The target is Sarcotoxin II-1 from Sarcophaga peregrina.

Target sequence: QKLPVPIPPPSNPPVAVLQNSVATNSKGGQDVSVKLSATNLGNNHVQPIAEVFAEGNTKGGNVLRGATVGVQGHGLGASVTKTQTDTKIKGLDFQPQLSSSTLALQGDRLGASISRDVNRGVSDTFTKSVSANVFRNDNHNLDATVFRSDVRQNNGFNFQKTGGMLDYSHANGHGLNAGLTHFSGIGNQANVGGSSTLFKSNDGSLSLKANAGGSQWLSGPFSNQRDYNVGLSLTHHGCG

Starting minibinder: EKFSKKEKIEGFREFMKTQEEQQEQPSERQFRSADESFVRSMKDGDNSLFFAFSVKKEKKGGKPNTYTINIYARWK

A model of the two together, with the target as the first chain:
Amino acid sequence: QKLPVPIPPPSNPPVAVLQNSVATNSKGGQDVSVKLSATNLGNNHVQPIAEVFAEGNTKGGNVLRGATVGVQGHGLGASVTKTQTDTKIKGLDFQPQLSSSTLALQGDRLGASISRDVNRGVSDTFTKSVSANVFRNDNHNLDATVFRSDVRQNNGFNFQKTGGMLDYSHANGHGLNAGLTHFSGIGNQANVGGSSTLFKSNDGSLSLKANAGGSQWLSGPFSNQRDYNVGLSLTHHGCG
Amino acid sequence: EKFSKKEKIEGFREFMKTQEEQQEQPSERQFRSADESFVRSMKDGDNSLFFAFSVKKEKKGGKPNTYTINIYARWK
Repeated sequence: QKLPVPIPPPSNPPVAVLQNSVATNSKGGQDVSVKLSATNLGNNHVQPIAEVFAEGNTKGGNVLRGATVGVQGHGLGASVTKTQTDTKIKGLDFQPQLSSSTLALQGDRLGASISRDVNRGVSDTFTKSVSANVFRNDNHNLDATVFRSDVRQNNGFNFQKTGGMLDYSHANGHGLNAGLTHFSGIGNQANVGGSSTLFKSNDGSLSLKANAGGSQWLSGPFSNQRDYNVGLSLTHHGCG
Repeated sequence: EKFSKKEKIEGFREFMKTQEEQQEQPSERQFRSADESFVRSMKDGDNSLFFAFSVKKEKKGGKPNTYTINIYARWK
């Protein structure tokens, strides 16, 4: 039996790290995002995680708020996250609209989570998922996820979603994803998506990225209904 | 079974409708970190088009600004 060894205190005191942003919104006001994270809270065996965050607009609208607490060490982690989106802020008087509570466990190649999502007056959803990092090297990453959601709705119609998804990414800025979801009593839906860095200038100051995706119902009353999307993003860093 | 086939379809349509009503607008989320932005979106039924231009400014005497243009389209 090994006697405990005293852990020396951290060489630096714990500090809070504040991240914020402010941007002018085309609908008026300014979008604000704030995140406060604690650092240097632990030791070489256990590192606590603590952060709070909020985002919203100064002229009102929806406000998202949340917090995460957890621990990590030796390649393992566990955390609990709570978020809430409200319709208005008038001091502390607001009407919760959407809230989410998530318990997550994470290892080097495996993760699991349980979450509850409440949409006020509409639905209450419980989701369980397991994820695995199937393959990883300097250039490639492949993740697989399986999940089950139990959806309870105020109108009395309840159903389950079960399915899985694959997410591939390449270090050069390319990715592919695909998924299949079974909706109990309704049918199956497939989805695919991809993204790519199409162009990057020699000095790295200009890049063009594209994404595309789609979904299709494979059975049930919505069979053969499709949904498509594409996007482009051109970014210029003024360095050249 | 508690619901007829017709009732299940209608119940699921309500679920889909509610999910779309709760979905955040792309411009409001994607550009919160920008210092200046211009965002426009249009919807016509199930089709939509989104355009955004944004700038992230460096502090005085710092690195040059970052400019981003995003275009997003969805259709059936």

All structures and effects on binding described here are computed predictions, presumably reasonable but never measured.

## Variant 1: Ala73 to Phe

Binder Ala73, in strand 3, shares a backbone hydrogen bond with target Val230. Benchmarked against the starting design, the Phe variant ranks slightly lower for predicted binding, so the start remains the current lead. Phe73 keeps the bond but adds no contact, suggesting that the ring has little to offer here.

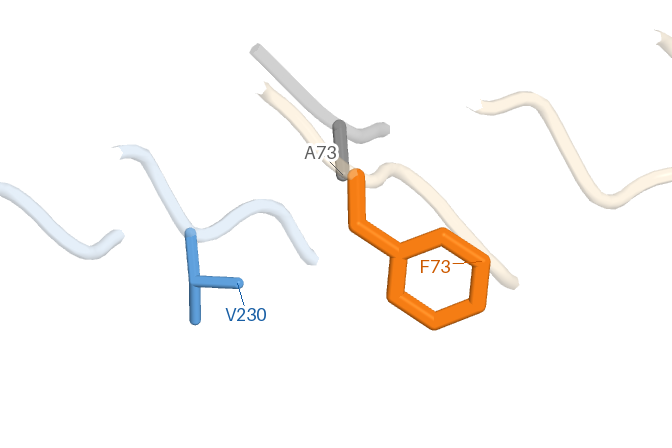
Ala73 to Phe beside target Val230, with the old binder laid onto the new pose, the old side chain gray, the new one orange and the target blue. These views use one predicted model apiece and draw its polar contacts as dashes; a bond that most other predictions lack is treated as absent in the text.

## Variant 2: Ser27 to Leu

Binder Ser27, in helix 1, has no consistent contact with the target. The edit to Leu is predicted to make the binder far more potent at binding, and this variant becomes the current lead. Leu27 finds no lasting partner either, but binder Met16 now rests against target Trp217, and binder Ile69 against target Leu234, while binder Arg32 loses its salt bridge to target Glu55. Leucine favors helices more than serine does, so it may help indirectly by steadying the fold.

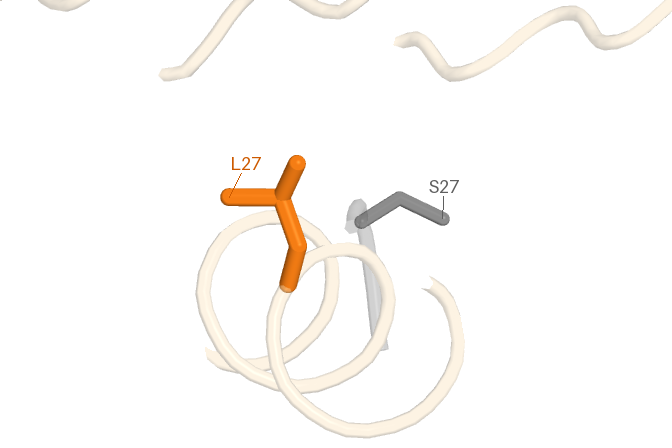
Ser27 to Leu, with the old binder laid onto the new pose and no target residue near enough to draw.

## Variant 3: Ala73 to Met

This edit puts a long, flexible side chain where binder Ala73 pairs with the backbone of target Val230. Carrying Met, the binder is greatly impaired in predicted binding relative to the current lead. The backbone bond survives, but binder Phe12 and Met16 lose contact with target Phe159 and Trp217, respectively, and binder Glu20 nears the like-charged target Asp227. The cost may arise from a disturbed helix 1.

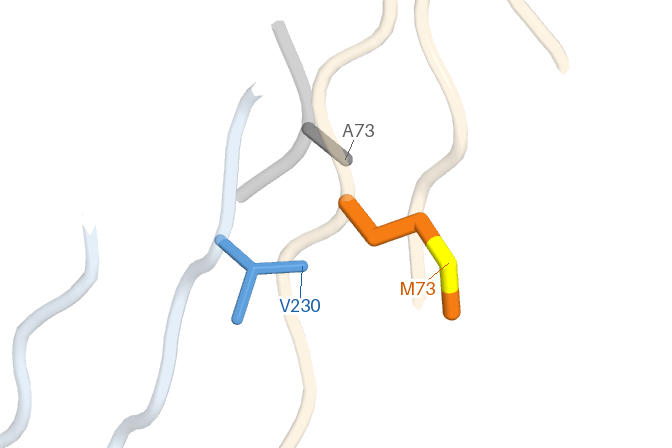
Ala73 to Met beside target Val230.

## Variant 4: Asp35 to Ser and Ala73 to Phe

Binder Asp35, in strand 1, grazes target Ser26, while Ala73 bonds to the backbone of target Val230. Against the current lead, the double variant ranks far lower for predicted binding. It has no reliably modelled placement, so contacts cannot explain the drop, and neither edit can be singled out.

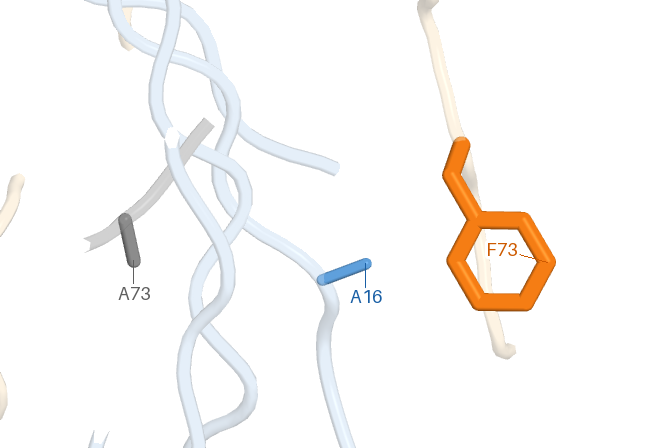
Ala73 to Phe near target Ala16, with the old binder laid onto the new pose.

## Variant 5: Arg74 to Ser

Binder Arg74, in strand 3, lies against target Asp227 and Asn229 and forms a salt bridge with the aspartate. Serine is expected to leave the binder less potent at binding than the current lead. Ser74 retains only the Asn229 contact, and binder Trp75 loses its own contact with that residue. A short, neutral side chain probably gives up both useful packing and charge attraction.

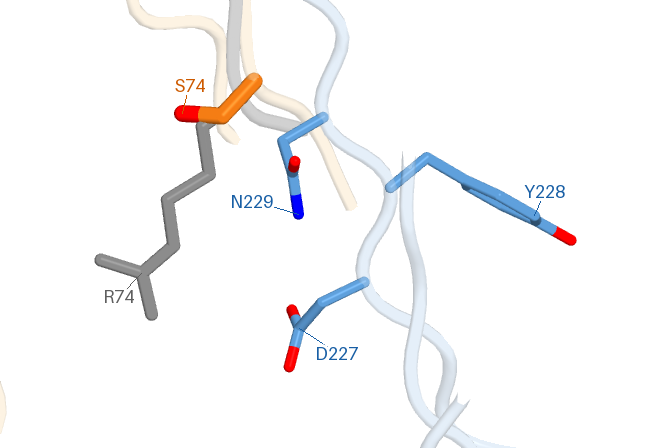
Arg74 to Ser with target Asp227, Tyr228 and Asn229.

## Variant 6: Pro26 to Gln

Binder Pro26 sits in helix 1 without a regular partner on the target. With Gln there, the binder is improved in predicted binding and becomes the current lead. Gln26 only brushes target Asn62 and Leu98, while binder Arg13 and Arg29 gain contacts with target Phe222 and Ile89, respectively. Replacing proline restores a backbone hydrogen bond donor and may regularize the helix. Binder Arg74 loses its salt bridge, so that bridge appears dispensable here.

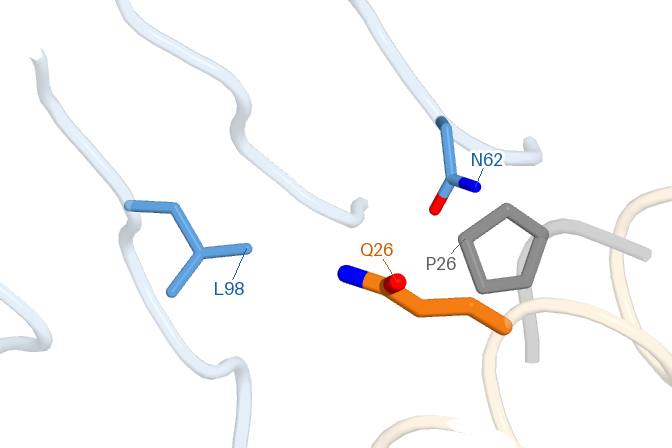
Pro26 to Gln with target Asn62 and Leu98.

## Variant 7: Gly11 to Leu and Lys76 to Arg

Binder Gly11, in helix 1, lightly touches target Gln153 and Phe157, and Lys76, ending strand 3, rests on target Asp227. Benchmarked against the current lead, the variant ranks slightly higher for predicted binding, and both edits carry forward. Leu11 packs against target Phe157, while Arg76 reaches target Gln225 and forms a salt bridge with Asp227. Either the hydrophobic cover or the charge pairing could account for the small gain.

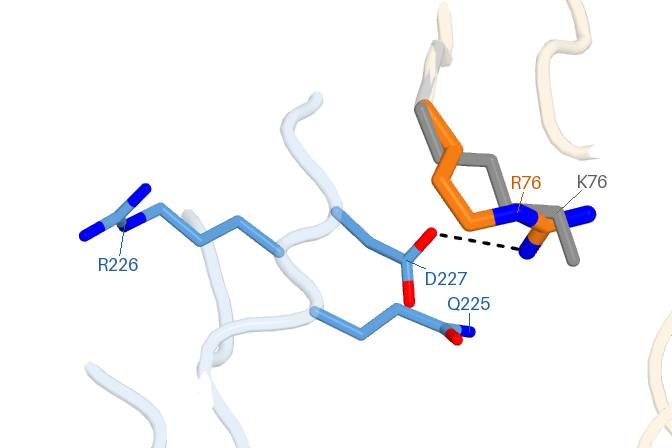
Lys76 to Arg with target Gln225, Arg226 and Asp227.

## Variant 8: Asn70 to Glu

Binder Asn70, in strand 3, hydrogen bonds to target Ser233. Glutamate is predicted to leave the binder about as potent at binding as the current lead, which stays. Glu70 only skims target Leu232 and Ser233, and the pose shifts. New contacts from binder Gln25 and Arg29 to target loops may offset the lost bond.

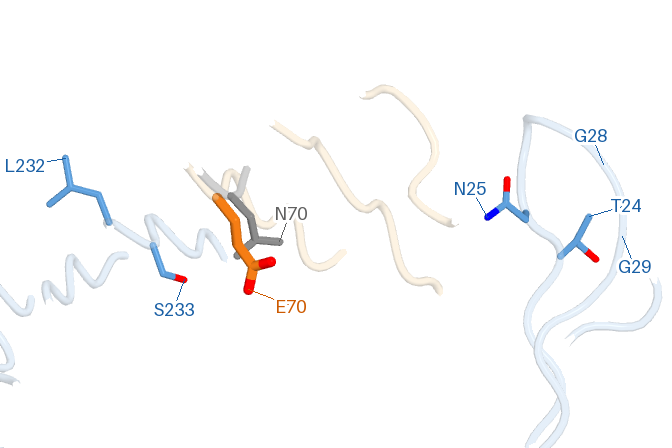
Asn70 to Glu with nearby target residues, including Leu232 and Ser233.

## Variant 9: Ala73 to Phe

Binder Ala73 still pairs with target Val230 in the current lead. Carrying Phe in this background, the binder is essentially unchanged in predicted binding, and the edit is not kept. Again the backbone bond holds and the ring adds no contact. The slight penalty in variant 1 may therefore depend on the surrounding sequence.

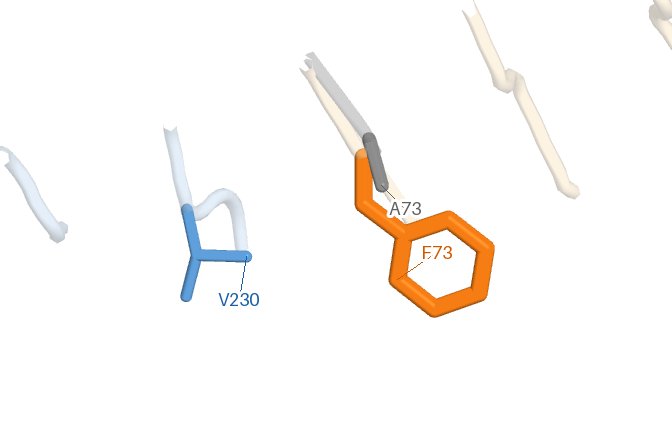
Ala73 to Phe beside target Val230.

## Variant 10: Ser33 to Thr

Binder Ser33, in helix 1, just reaches target Gly60. The Thr variant ranks about level with the current lead for predicted binding and is set aside. Thr33 makes only glancing contact with target Asn25, Gly60 and Gly61, so its extra methyl group probably buries too little surface to matter.

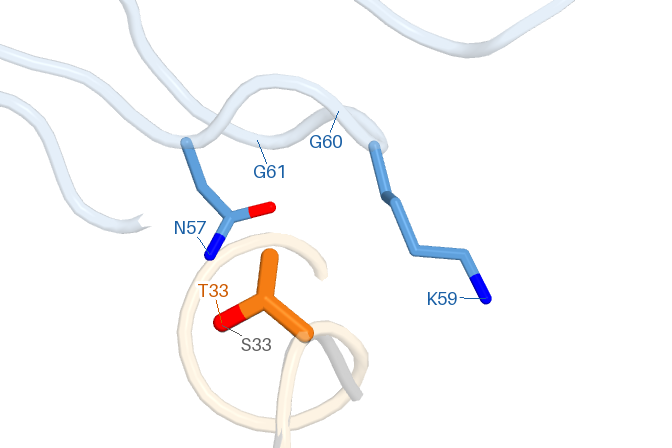
Ser33 to Thr with target Asn57, Lys59, Gly60 and Gly61.

## Variant 11: Tyr67 to Leu and Thr68 to Val

In binder strand 3, Tyr67 shares a backbone hydrogen bond with target His236, and Thr68 brushes target Ser233, Leu234 and Thr235. Together the edits are expected to leave binding about as potent as in the current lead, and neither is kept. Leu67 preserves the bond and meets target Cys239, while Val68 remains peripheral. Backbone pairing may matter more here than side chain identity.

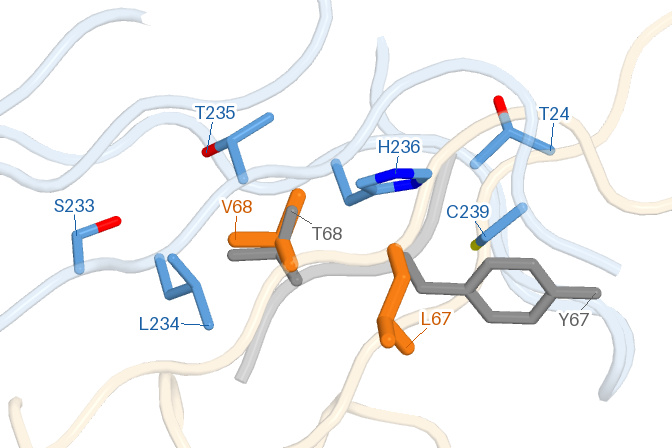
Tyr67 to Leu and Thr68 to Val with target residues including Ser233 through His236 and Cys239.

## Variant 12: Ile69 to Asn

Binder Ile69, in strand 3, both packs against target Leu234 and bonds to its backbone. Carrying Asn, the binder is severely impaired in predicted binding relative to the current lead. No dependable pose emerges, so the new contacts are unknown. A polar amide plausibly spoils hydrophobic packing that supports the strand pairing or the binder's own fold.

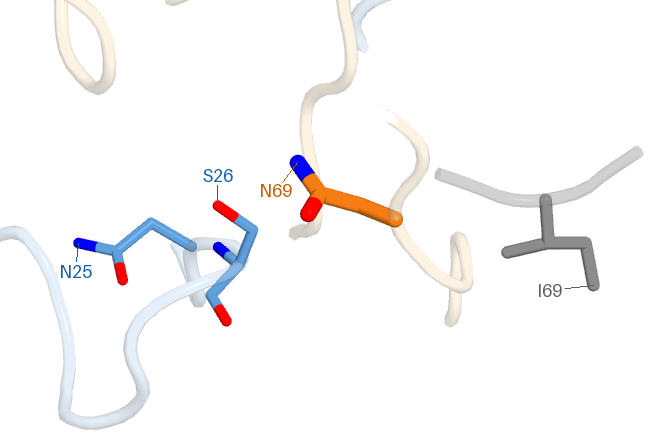
Ile69 to Asn near target Asn25 and Ser26, with the old binder laid onto the new pose.

## Variant 13: Phe31 to Gln and Arg76 to Asn

Binder Phe31, in helix 1, makes no persistent target contact, whereas Arg76 touches target Gln225 and forms a salt bridge with Asp227. Against the current lead, this variant ranks far lower for predicted binding. The pose shifts, and Asn76 still touches target Asp227 but loses the bridge and Gln225. Removing Phe31 might also loosen the binder's fold, and the two effects cannot be separated.

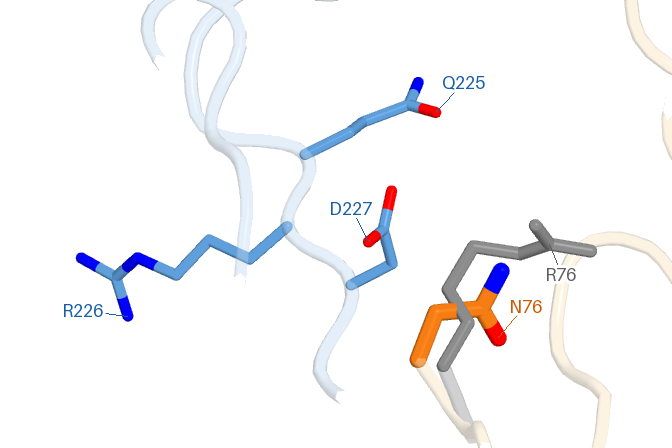
Arg76 to Asn with target Gln225, Arg226 and Asp227.

## Variant 14: Trp75 to Phe

Binder Trp75, in strand 3, bonds to the backbone of target Tyr228 and lies across Tyr228, Asn229 and Val230. Phenylalanine is predicted to leave the binder about equally potent at binding, so the current lead stands. Phe75 keeps only the bond and packing with target Tyr228, which suggests that a smaller aromatic ring suffices.

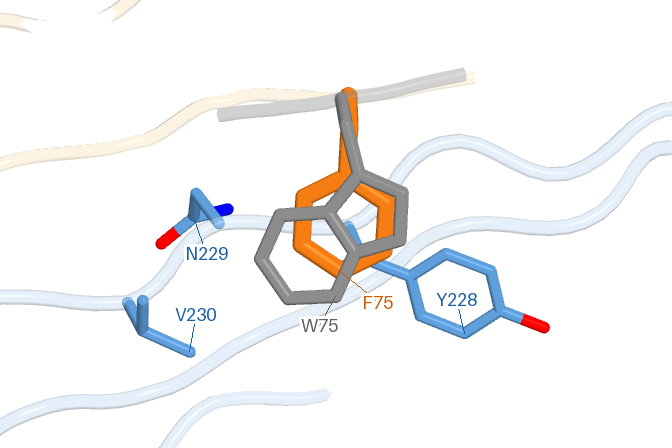
Trp75 to Phe with target Tyr228, Asn229 and Val230.

## Variant 15: Glu58 to Asp and Ala73 to Ile

Binder Glu58, in strand 2, grazes target Thr24, and Ala73 pairs with target Val230. With both edits, the binder is roughly unchanged in predicted binding from the current lead, and neither carries forward. Asp58 has no stable target contact, while Ile73 keeps the backbone bond and adds packing against Val230. Branched isoleucine generally suits a strand, though its separate effect here is unknown.

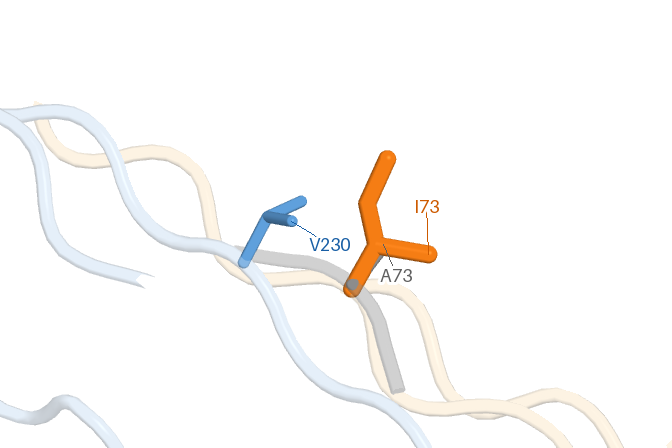
Ala73 to Ile beside target Val230.

## Variant 16: Phe3 to Trp

Binder Phe3, in the loop before helix 1, rests on target Gly156 and Phe157. Benchmarked against the current lead, the Trp variant ranks about equally for predicted binding and is not adopted. Trp3 loses Gly156 but holds Phe157, which either ring seems able to cover.

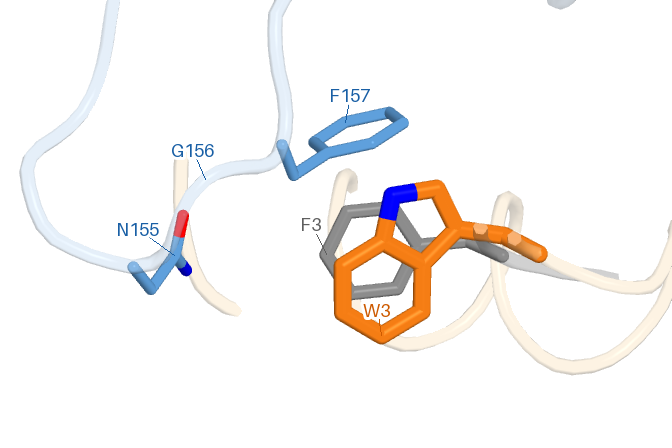
Phe3 to Trp with target Asn155, Gly156 and Phe157.

## Variant 17: Phe12 to Gln

Binder Phe12, in helix 1, nestles among target Phe157, Phe159, Phe183, Ile186, Trp217 and Phe222. Glutamine is expected to render the binder less potent at binding than the current lead. The pose shifts, and Gln12 retains only target Phe159, Ile186 and Phe222. A polar side chain is probably a poor match for this largely aromatic cluster.

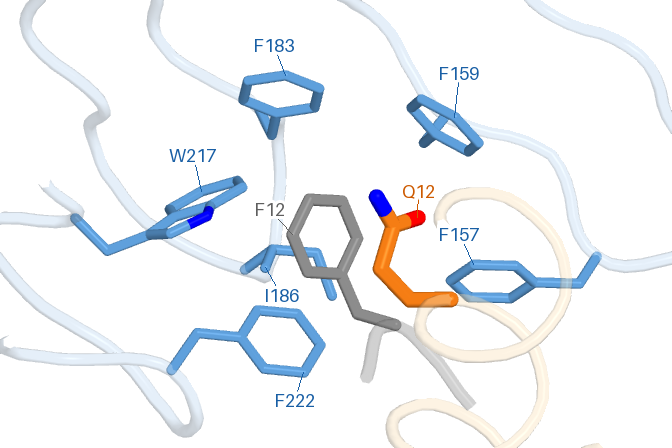
Phe12 to Gln with target Phe157, Phe159, Phe183, Ile186, Trp217 and Phe222.

## What the predictions favor

The best design overall is variant 7, which carries Gly11 to Leu, Pro26 to Gln, Ser27 to Leu and Lys76 to Arg. It ranks far above the start for predicted binding, and its interface is modelled with confidence.

Final sequence: EKFSKKEKIELFREFMKTQEEQQEQQLERQFRSADESFVRSMKDGDNSLFFAFSVKKEKKGGKPNTYTINIYARWR

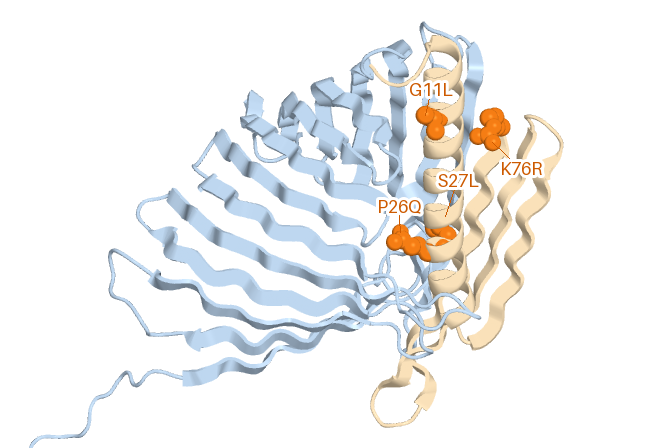
The whole final complex, with the target pale blue, the binder pale orange and side chains that differ from the start as orange spheres.

The predictions favor a binder that holds this target in two places. Helix 1 covers the target's aromatic cluster, with a large hydrophobic ring at binder position 12, supported by Leu11, Phe15, Met16 and an aromatic residue at position 3. Further along, the predictions prefer the helix-friendly Gln26 and Leu27 to proline and serine, although neither makes much direct contact.

Binder strand 3 pairs with the target backbone from Tyr228 to Gly238. Here the favored binder side chains are a hydrophobic Ile at 69, Trp or Phe at 75, and Arg at 74 and 76 near target Asp227, though position 76 is only tested alongside other edits. Alanine is enough at 73, where no larger residue tried brings a gain. The predictions argue against polar replacements at binder positions 12 and 69, Met at 73 and Ser at 74. They also disfavor combining Asp35 to Ser with Ala73 to Phe, or Phe31 to Gln with Arg76 to Asn.